# Antibody variants against 7,8-dihydroneopterin aldolase

Target, 7,8-dihydroneopterin aldolase from Legionellales: MDLLIISALCVKTHIGIYEWEQKITQTLEVDIEIATDKRNCQDKIENTLDYDAIAKKVTSYVENNSFALIETVAENIADLIIKSFAISQINICVSKPNAIKNAKNVSIKIFRTC

Starting Fv, with heavy (HC) and light (LC) chains each numbered sequentially: VH: QVQLQESGPGLVKPSETLSLTCTVSGFSVDDYNVHWVRQAPGKGLEWLGVINMIEITHYNTPFTSRLTISVDTSKNQFSLKLSSVTAADTAVYYCARLLKKSFDHWGQGTLVTVSS VL: EIVLTQSPDFQSVTPKEKVTITCRASQSESKGRHWYQQKPDQSPKLLIKHVTELASGIPSRFSGSGSGTDFTLTINSLEAEDAATYYCQQSYFNIYTFGQGTKLEIK

Backbone model:
């Protein structure tokens, strides 16, 4: 099973359950893994996933909305990609750096199928 | 070039439903949020609501019971319906594109008058 | 929930003067303040985004500043074409709010 991987896509928004978090812009990191079949792409862009379009759509969605939970961000990104690009299998990881003082980040990882 | 165009009837009777369409070009409705904003004559801008890229709606609190915003992706169109209108709903209605939480492109607006 | 109060509501100004318009929010914000210009019988136009960033095609006589609850729009050396109503805007948790507007007229 071939995977298209977009790693550490940085997106900025308001994220958190506390009122002070909704008053500042924070950076989330999004990792995206999509099952794909590259055996017959014939070196043509129309025969493969447009990773630039995926990254732009995820960035636009996250940056134009505000969220309380990173679980919601992950679920909605998966939904967006599955619907917009007709994807059958996807892994999403959303990381919030410095969310806990003595932790590097807090992440949610989800797997979704259509 | 990015363009937004509001359309609909200019006159609506009290108690009826106001119905508007925003047709966009130069971008896909799949890629950007388009919001509805109105302006009563001589008054300021009032945000009404939005339908986002996964079809979740957010409405300004006073309108939650009367407002319906929808999208037709195949027509590159957004629709607004406001039920049970009164003279207080007389306004110029705008659609506007959101980018990074600011409105970077606006339609020309359409005046809707609520009158008998 | 968020209330944006602009000051002044109206100002009559001589060309080439410096004009300052203030927007005060009921809640603090770091970078989510934006300014729009609306000329008579026209649609609003994005003027300044994210407190200090000029929108595309906006003359450098316009500038923005501020922090916390108080934000300002400054027009340095006012021109006749700047006669308009100016609005500040913020969002909070997917709800959007505009200030009441500040109308500038040229003497």
């Amino acid at each position: 099973m071939d995977l298209l991987i977009i790693s550490a896509l940085c997106v900025k928004t308001h994220i958190g359950i506390y009122e002070w978090e909704q008053k500042i812009t924070q950076t989330l990191e999004v990792d995206i893994e999509i099952a794909t079949d590259k055996r017959n792409c014939q070196d043509k862009i129309e025969n493969t996933l447009d990773y630039d379009a995926i990254a732009k759509k995820v960035t636009s969605y996250v940056e134009n909305n505000s969220f309380a939970l990173i679980e919601t961000v992950a679920e909605n990104i998966a939904d967006l990609i599955i619907k917009s690009f007709a994807i059958s299998q996807i892994n999403i990881c959303v990381s919030k750096p410095n969310a806990i003082k003595n932790a590097k980040n807090v992440s949610i990882k989800i797997f979704r199928t259509c | 070039q990015v363009q937004l165009q509001e359309s609909g009837p200019g006159l609506v009777k009290p108690s009826e439903t106001l119905s508007l369409t925003c047709t966009v070009s130069g971008f896909s409705v799949d890629d950007y949020n388009v919001h509805w904003v109105r302006q009563a004559p001589g008054k300021g801008l009032e945000w009404l609501g939005v339908i986002n890229m996964i079809e979740i709606t957010h409405y300004n609190t006073p309108f939650t019971s009367r407002l319906t915003i929808s999208v037709d992706t195949s027509k590159n169109q957004f629709s607004l319906k406001l039920s049970s209108v009164t003279a207080a709903d007389t306004a110029v209605y705008y659609c506007a594109r959101l980018l990074k939480k600011s409105f970077d492109h606006w339609g020309q607006g359409t005046l809707v008058t609520v009158s008998s | 929930e968020i209330v944006l109060t602009q000051s002044p509501d109206f100002q009559s100004v001589t060309p080439k003067e410096k004009v300052t318009i203030t927007c005060r929010a009921s809640q603090s914000e770091s970078k989510g303040r934006h300014w729009y210009q609306q000329k008579p019988d026209q649609s609003p136009k994005l003027l300044i985004k994210h407190v200090t960033e000029l929108a595309s095609g906006i003359p450098s006589r316009f500038s923005g500043s501020g922090s916390g609850t108080d934000f300002t729009l400054t027009i340095n050396s006012l021109e006749a074409e700047d006669a308009a109503t100016y609005y500040c805007q913020q969002s909070y948790f997917n709800i959007y709010t505009f200030g009441q507007g500040t109308k500038l007229e040229i003497k």

All structures and binding effects here are computed, not measured.

## 1. LC Ser30Asp

In CDR-L1, Ser30 shares a backbone-to-backbone hydrogen bond with target Lys23. Is Ser30Asp tolerated without loss of predicted affinity?

Result: Yes, predicted affinity is about unchanged. Aspartate keeps the bond, which needs no particular side chain, and rests against target Ile24. The starting Fv remains the working design.

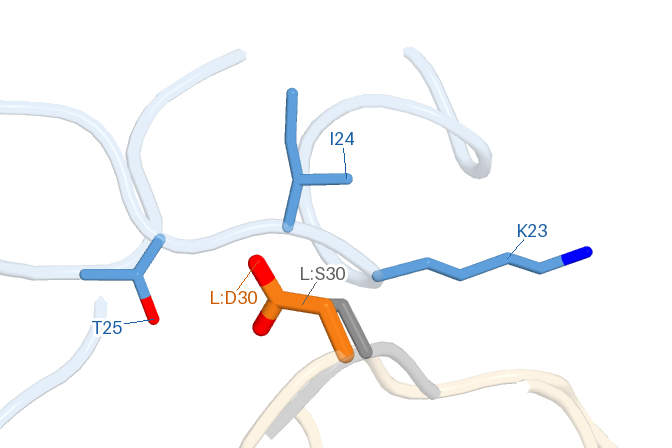
LC Ser30Asp, with the old side chain gray, the new one orange, and target Lys23, Ile24 and Thr25 blue. Dashes in these pictures mark polar contacts in a single prediction; the text goes by what most predictions agree on, which may be fewer bonds.

## 2. HC Asn52Asp

Asn52 of CDR-H2 hydrogen-bonds to target Asn65. Verdict on Asn52Asp?

Result: Predicted to be beneficial, and carried forward. Aspartate instead touches and hydrogen-bonds to target Tyr61, while HC Asn33 takes over the bond to Asn65. HC Met53 and Ile54 gain contacts with target Lys83 and Asp79, respectively. The carboxylate probably makes a good acceptor for the tyrosine hydroxyl.

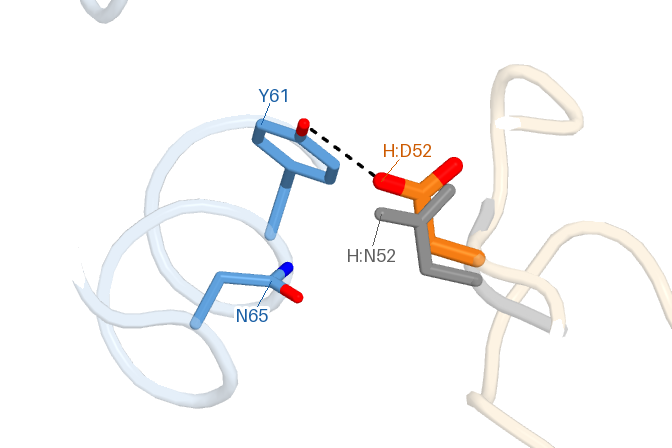
HC Asn52Asp beside target Tyr61 and Asn65.

## 3. LC Asn94Trp

Asn94 of CDR-L3 lies against target Ser66 and hydrogen-bonds to its backbone. Does Asn94Trp show enhanced predicted affinity over the working design?

Result: No, it is greatly diminished in the model. Tryptophan loses the bond and only grazes target Ser66 and Ala68, suggesting that its bulky ring fits poorly.

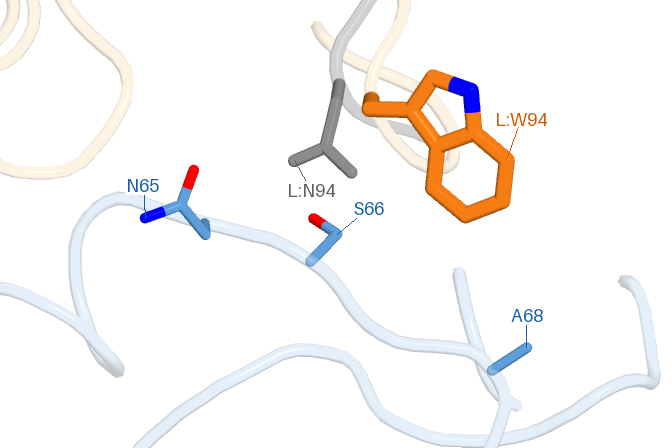
LC Asn94Trp with target Asn65, Ser66 and Ala68.

## 4. LC Asn94Asp

Aspartate matches the size of Asn94, the partner of target Ser66, but is charged. True or false: Asn94Asp strengthens predicted binding.

Result: False; predicted binding weakens. The Ser66 contacts persist in the model, though HC Met53 loses its bond to target Lys83 and HC Lys101 its contact with target Asn64. A neutral amide, able to donate hydrogen bonds, may suit this site better.

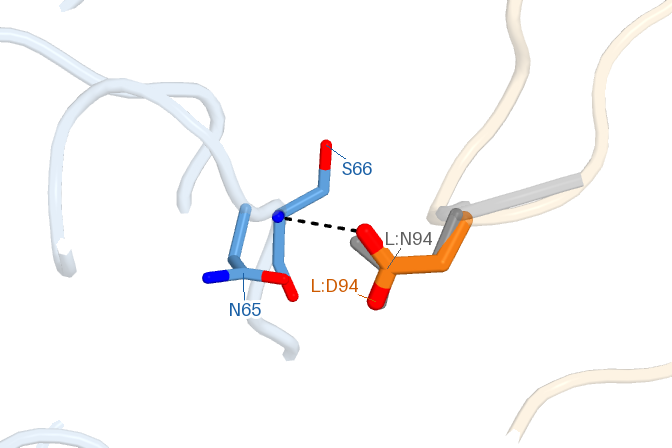
LC Asn94Asp near target Asn65 and Ser66.

## 5. LC Gly32Gln

Gly32 of CDR-L1 makes no lasting contact with the target. Is Gly32Gln tolerated?

Result: Yes, and computed affinity even improves, so it joins the working design. Glutamine reaches target His14, plausibly filling space that glycine leaves empty. Hydrogen bonds also appear from HC Asn33 to the target Asn64 backbone and from LC Gln27 to target Glu19.

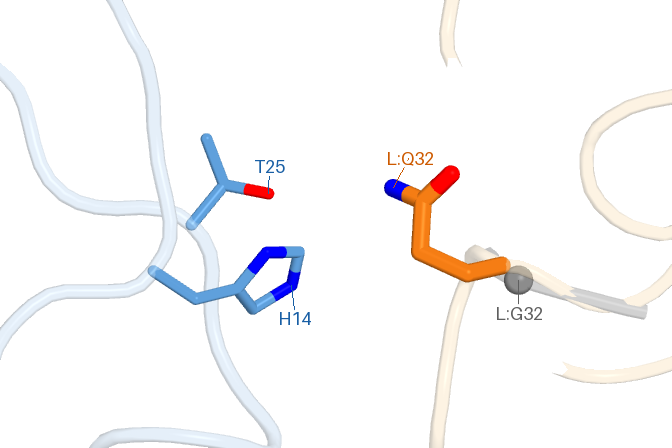
LC Gly32Gln with target His14 and Thr25.

## 6. HC Asp52Phe

Asp52 touches and hydrogen-bonds to target Tyr61. Verdict on Asp52Phe?

Result: Predicted to be strongly detrimental. The complex cannot be modelled reliably, so its contacts are unknown. Phenylalanine adds bulk and cannot supply the hydrogen bond, and either could matter.

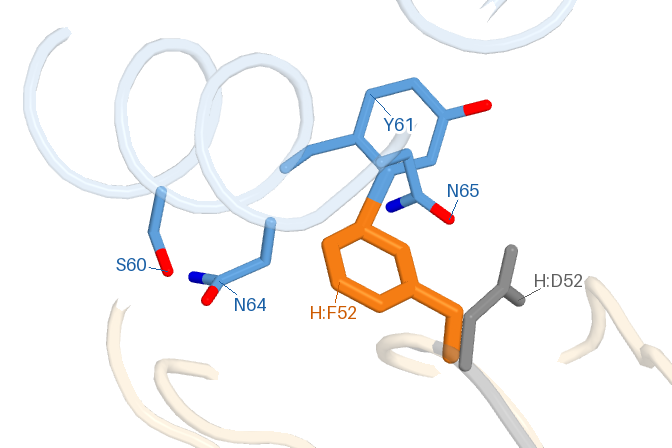
HC Asp52Phe among target Ser60, Tyr61, Asn64 and Asn65.

## 7. LC Ser28Glu

Ser28 of CDR-L1 only brushes target Lys23. Does Ser28Glu show enhanced predicted affinity over the working design?

Result: No, the prediction is comparable. Glutamate lies against Lys23, but no salt bridge appears despite their opposite charges. HC Met53 loses its bond to target Lys83, perhaps offsetting the added contact.

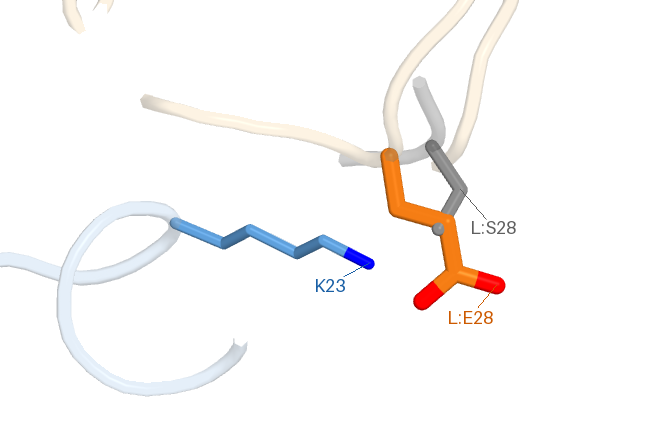
LC Ser28Glu beside target Lys23.

## 8. LC Ser30Gln

In the working design, Ser30 now only grazes target Lys23. True or false: Ser30Gln strengthens predicted binding.

Result: False; modelled binding is essentially unchanged. Gln30 bonds to Lys23 backbone to backbone, and LC Glu29 and HC Lys101 gain contacts with target His14. However, LC Gln27 loses its bond to target Glu19, so the changes may cancel.

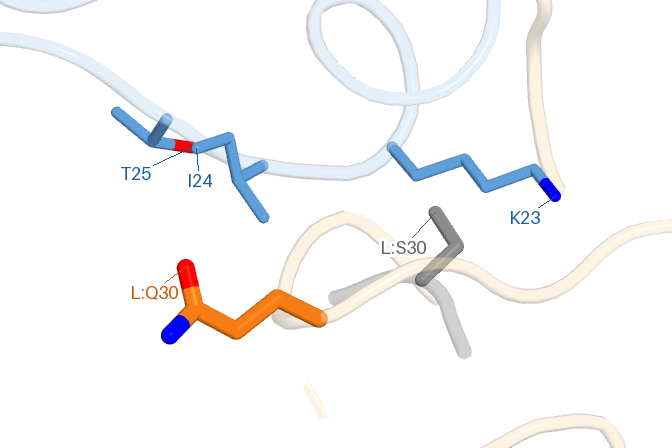
LC Ser30Gln with target Lys23, Ile24 and Thr25.

## 9. HC Asp52Asn

This mutation returns Asp52, the partner of target Tyr61, to its starting amide. Is Asp52Asn tolerated?

Result: No, much predicted affinity is lost. Asparagine scarcely reaches target Tyr61 and Asn65, and the contacts of HC Asn33, Met53 and Ile54 gained in variant 2 disappear. Since size hardly changes, the carboxylate itself seems to organize this patch.

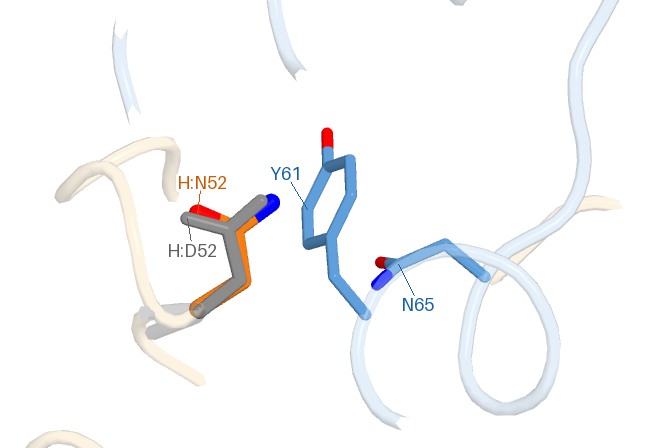
HC Asp52Asn near target Tyr61 and Asn65.

## 10. HC Asn33Gln

Asn33 of CDR-H1 hydrogen-bonds to target Asn65 and the backbone of target Asn64. Verdict on Asn33Gln?

Result: Neutral in the prediction. The longer amide keeps only the Asn65 bond, which suggests that the bond from this position to Asn64 is dispensable.

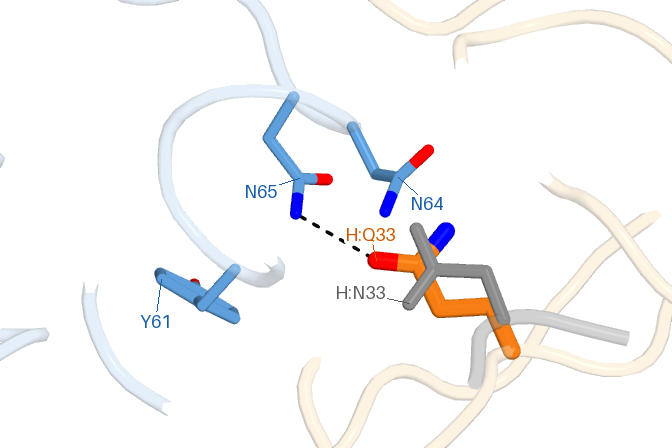
HC Asn33Gln with target Tyr61, Asn64 and Asn65.

## 11. HC Asp52Trp

An indole replaces the carboxylate that bonds to target Tyr61. Does Asp52Trp show enhanced predicted affinity over the working design?

Result: No, it is sharply diminished in the model. No dependable binding arrangement emerges. Losing the carboxylate is a likely cause, possibly compounded by crowding.

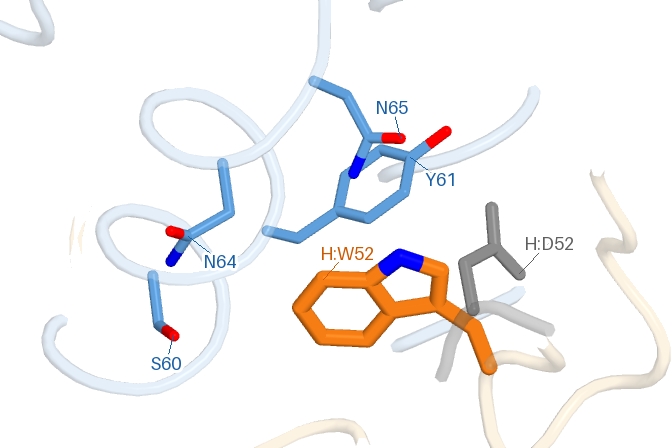
HC Asp52Trp among target Ser60, Tyr61, Asn64 and Asn65.

## 12. HC Ile54Phe

Ile54 of CDR-H2 nestles among the target's helical residues Tyr61, Asn76, Asp79 and Leu80. True or false: Ile54Phe strengthens predicted binding.

Result: False; computed binding gets far weaker. The antibody's placement is too uncertain to assign contacts. Both residues are hydrophobic, so the ring's size or shape is the probable difficulty.

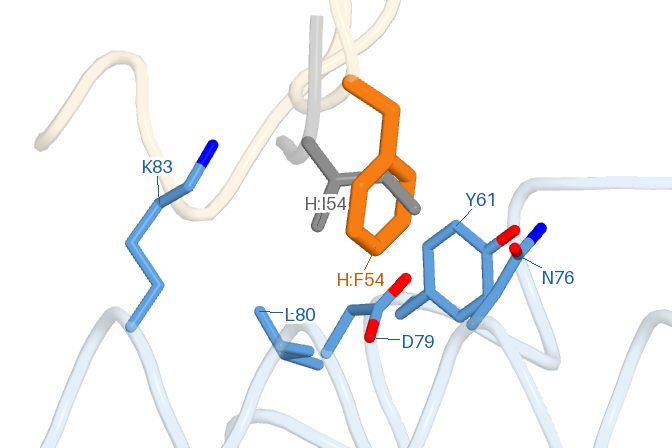
HC Ile54Phe with target Tyr61, Asn76, Asp79, Leu80 and Lys83.

## 13. HC Leu98Gln

Leu98 of CDR-H3 rests against target Asn64. Is Leu98Gln tolerated?

Result: Yes, and predicted affinity improves, so the working design takes it on. Glutamine hydrogen-bonds to both the backbone and side chain of Asn64, while HC Asn33 gives up its bond there. An amide probably satisfies this polar partner as leucine cannot.

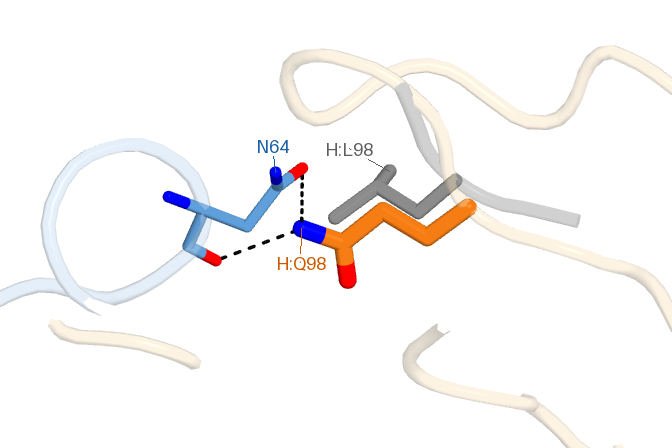
HC Leu98Gln beside target Asn64.

## 14. HC Lys101His

Lys101 of CDR-H3 lies along target Asn64 and Asn65 and hydrogen-bonds to target Ser66. Verdict on Lys101His?

Result: Computed to be neutral. Histidine keeps the packing and bonds to the target Glu63 backbone, while its own backbone bonds to Asn64. These contacts may compensate for the lost Ser66 bond.

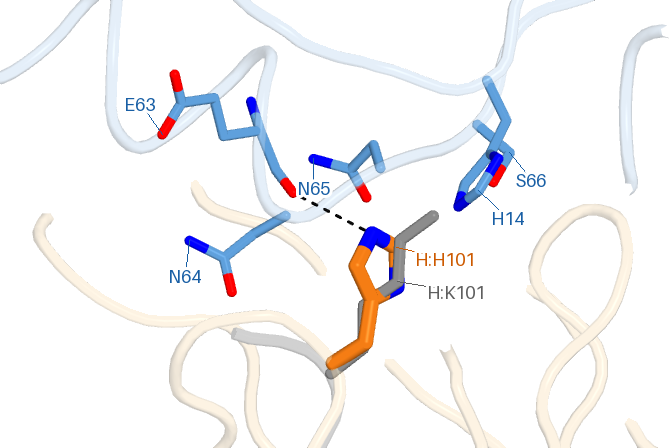
HC Lys101His with target His14 and Glu63 through Ser66.

## 15. LC Glu29Gln

Glu29 of CDR-L1 has only marginal contact with target Lys23. Does Glu29Gln show enhanced predicted affinity over the working design?

Result: No, the prediction is comparable. Glutamine stays equally peripheral, so the charge appears to matter little. A new hydrogen bond between LC Gln32 and target His14 brings no evident gain.

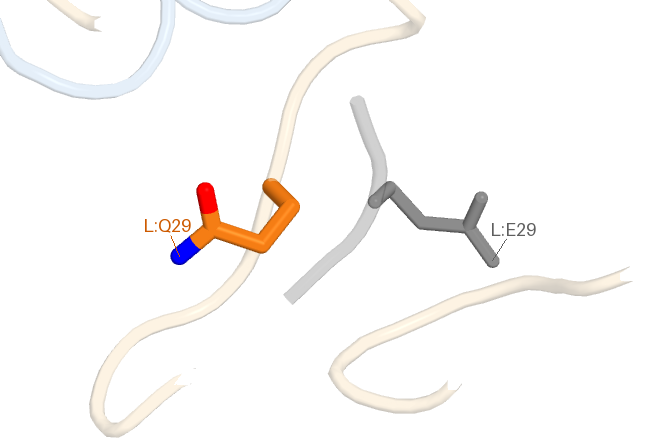
LC Glu29Gln, with no target residue near enough to draw.

## 16. LC Phe93Gly

Phe93 of CDR-L3 sits against target Gln22, Phe67 and Ala68. True or false: Phe93Gly strengthens predicted binding.

Result: False; predicted binding is essentially unchanged. The ring's packing vanishes, and the glycine backbone hydrogen-bonds to target Ser66. Perhaps that bond compensates, or the ring contributes less than its contacts imply.

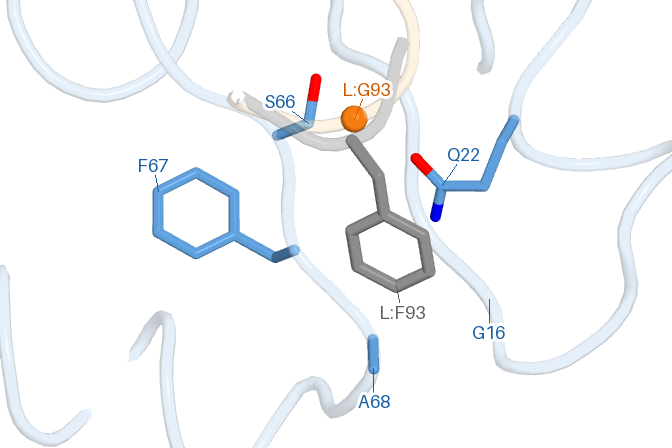
LC Phe93Gly with target Gly16, Gln22, Ser66, Phe67 and Ala68.

## 17. HC Asp52Tyr

Asp52 hydrogen-bonds to target Tyr61, and tyrosine offers a hydroxyl on an aromatic ring. Is Asp52Tyr tolerated?

Result: No, predicted affinity falls steeply. The ring presses against target Tyr61 and Leu80 without the hydrogen bond, and HC Met53 loses contact with target Ser60 and Tyr61. Aromatic packing apparently cannot replace the carboxylate.

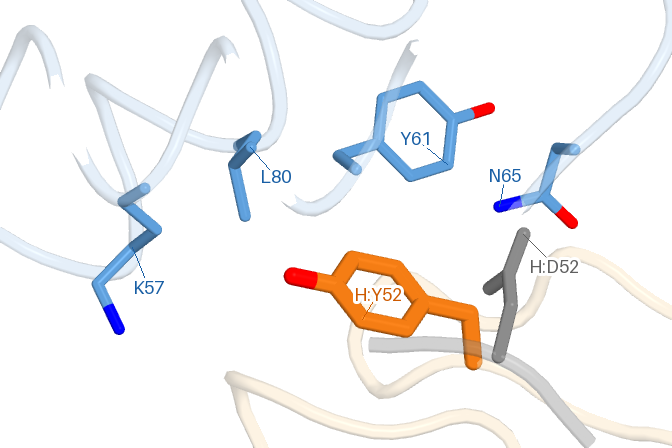
HC Asp52Tyr with target Lys57, Tyr61, Asn65 and Leu80.

## What the predictions favor

The best design is variant 13, carrying HC Asn52Asp + LC Gly32Gln + HC Leu98Gln. It is predicted to bind far better than the start, with a confidently modelled interface.

Its sequence: VH: QVQLQESGPGLVKPSETLSLTCTVSGFSVDDYNVHWVRQAPGKGLEWLGVIDMIEITHYNTPFTSRLTISVDTSKNQFSLKLSSVTAADTAVYYCARQLKKSFDHWGQGTLVTVSS VL: EIVLTQSPDFQSVTPKEKVTITCRASQSESKQRHWYQQKPDQSPKLLIKHVTELASGIPSRFSGSGSGTDFTLTINSLEAEDAATYYCQQSYFNIYTFGQGTKLEIK

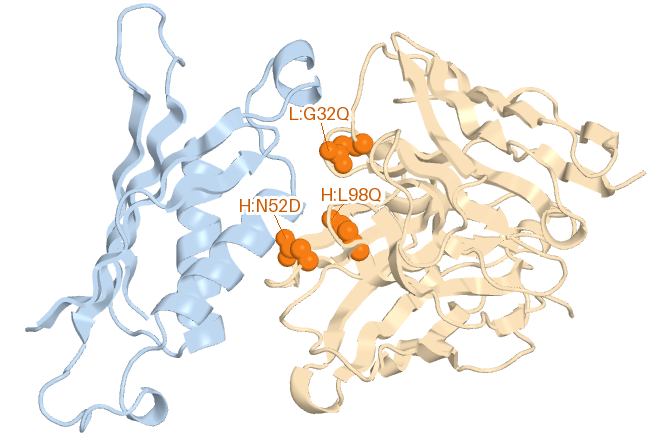
The final complex, with the target pale blue, the binder pale orange and side chains that differ from the start as orange spheres.

The predictions favor well-matched polar side chains: aspartate at HC 52 for target Tyr61, glutamine at HC 98 for target Asn64, asparagine at LC 94 for the target Ser66 backbone, and glutamine at LC 32 to reach target His14. Beside these, they favor aliphatic isoleucine at HC 54 against target Tyr61 and Leu80. HC Met53 shares that patch, and HC Asp31 and Glu55 form salt bridges with target Lys57 and Lys83, respectively, though no variant tests these three.

The substitutions tried at LC 28, 29, 30 and 93 and at HC 33 and 101 make little predicted difference. The predictions disfavor aromatic rings at HC 52, HC 54 and LC 94, as well as removing the charge at HC 52 or adding a negative one at LC 94.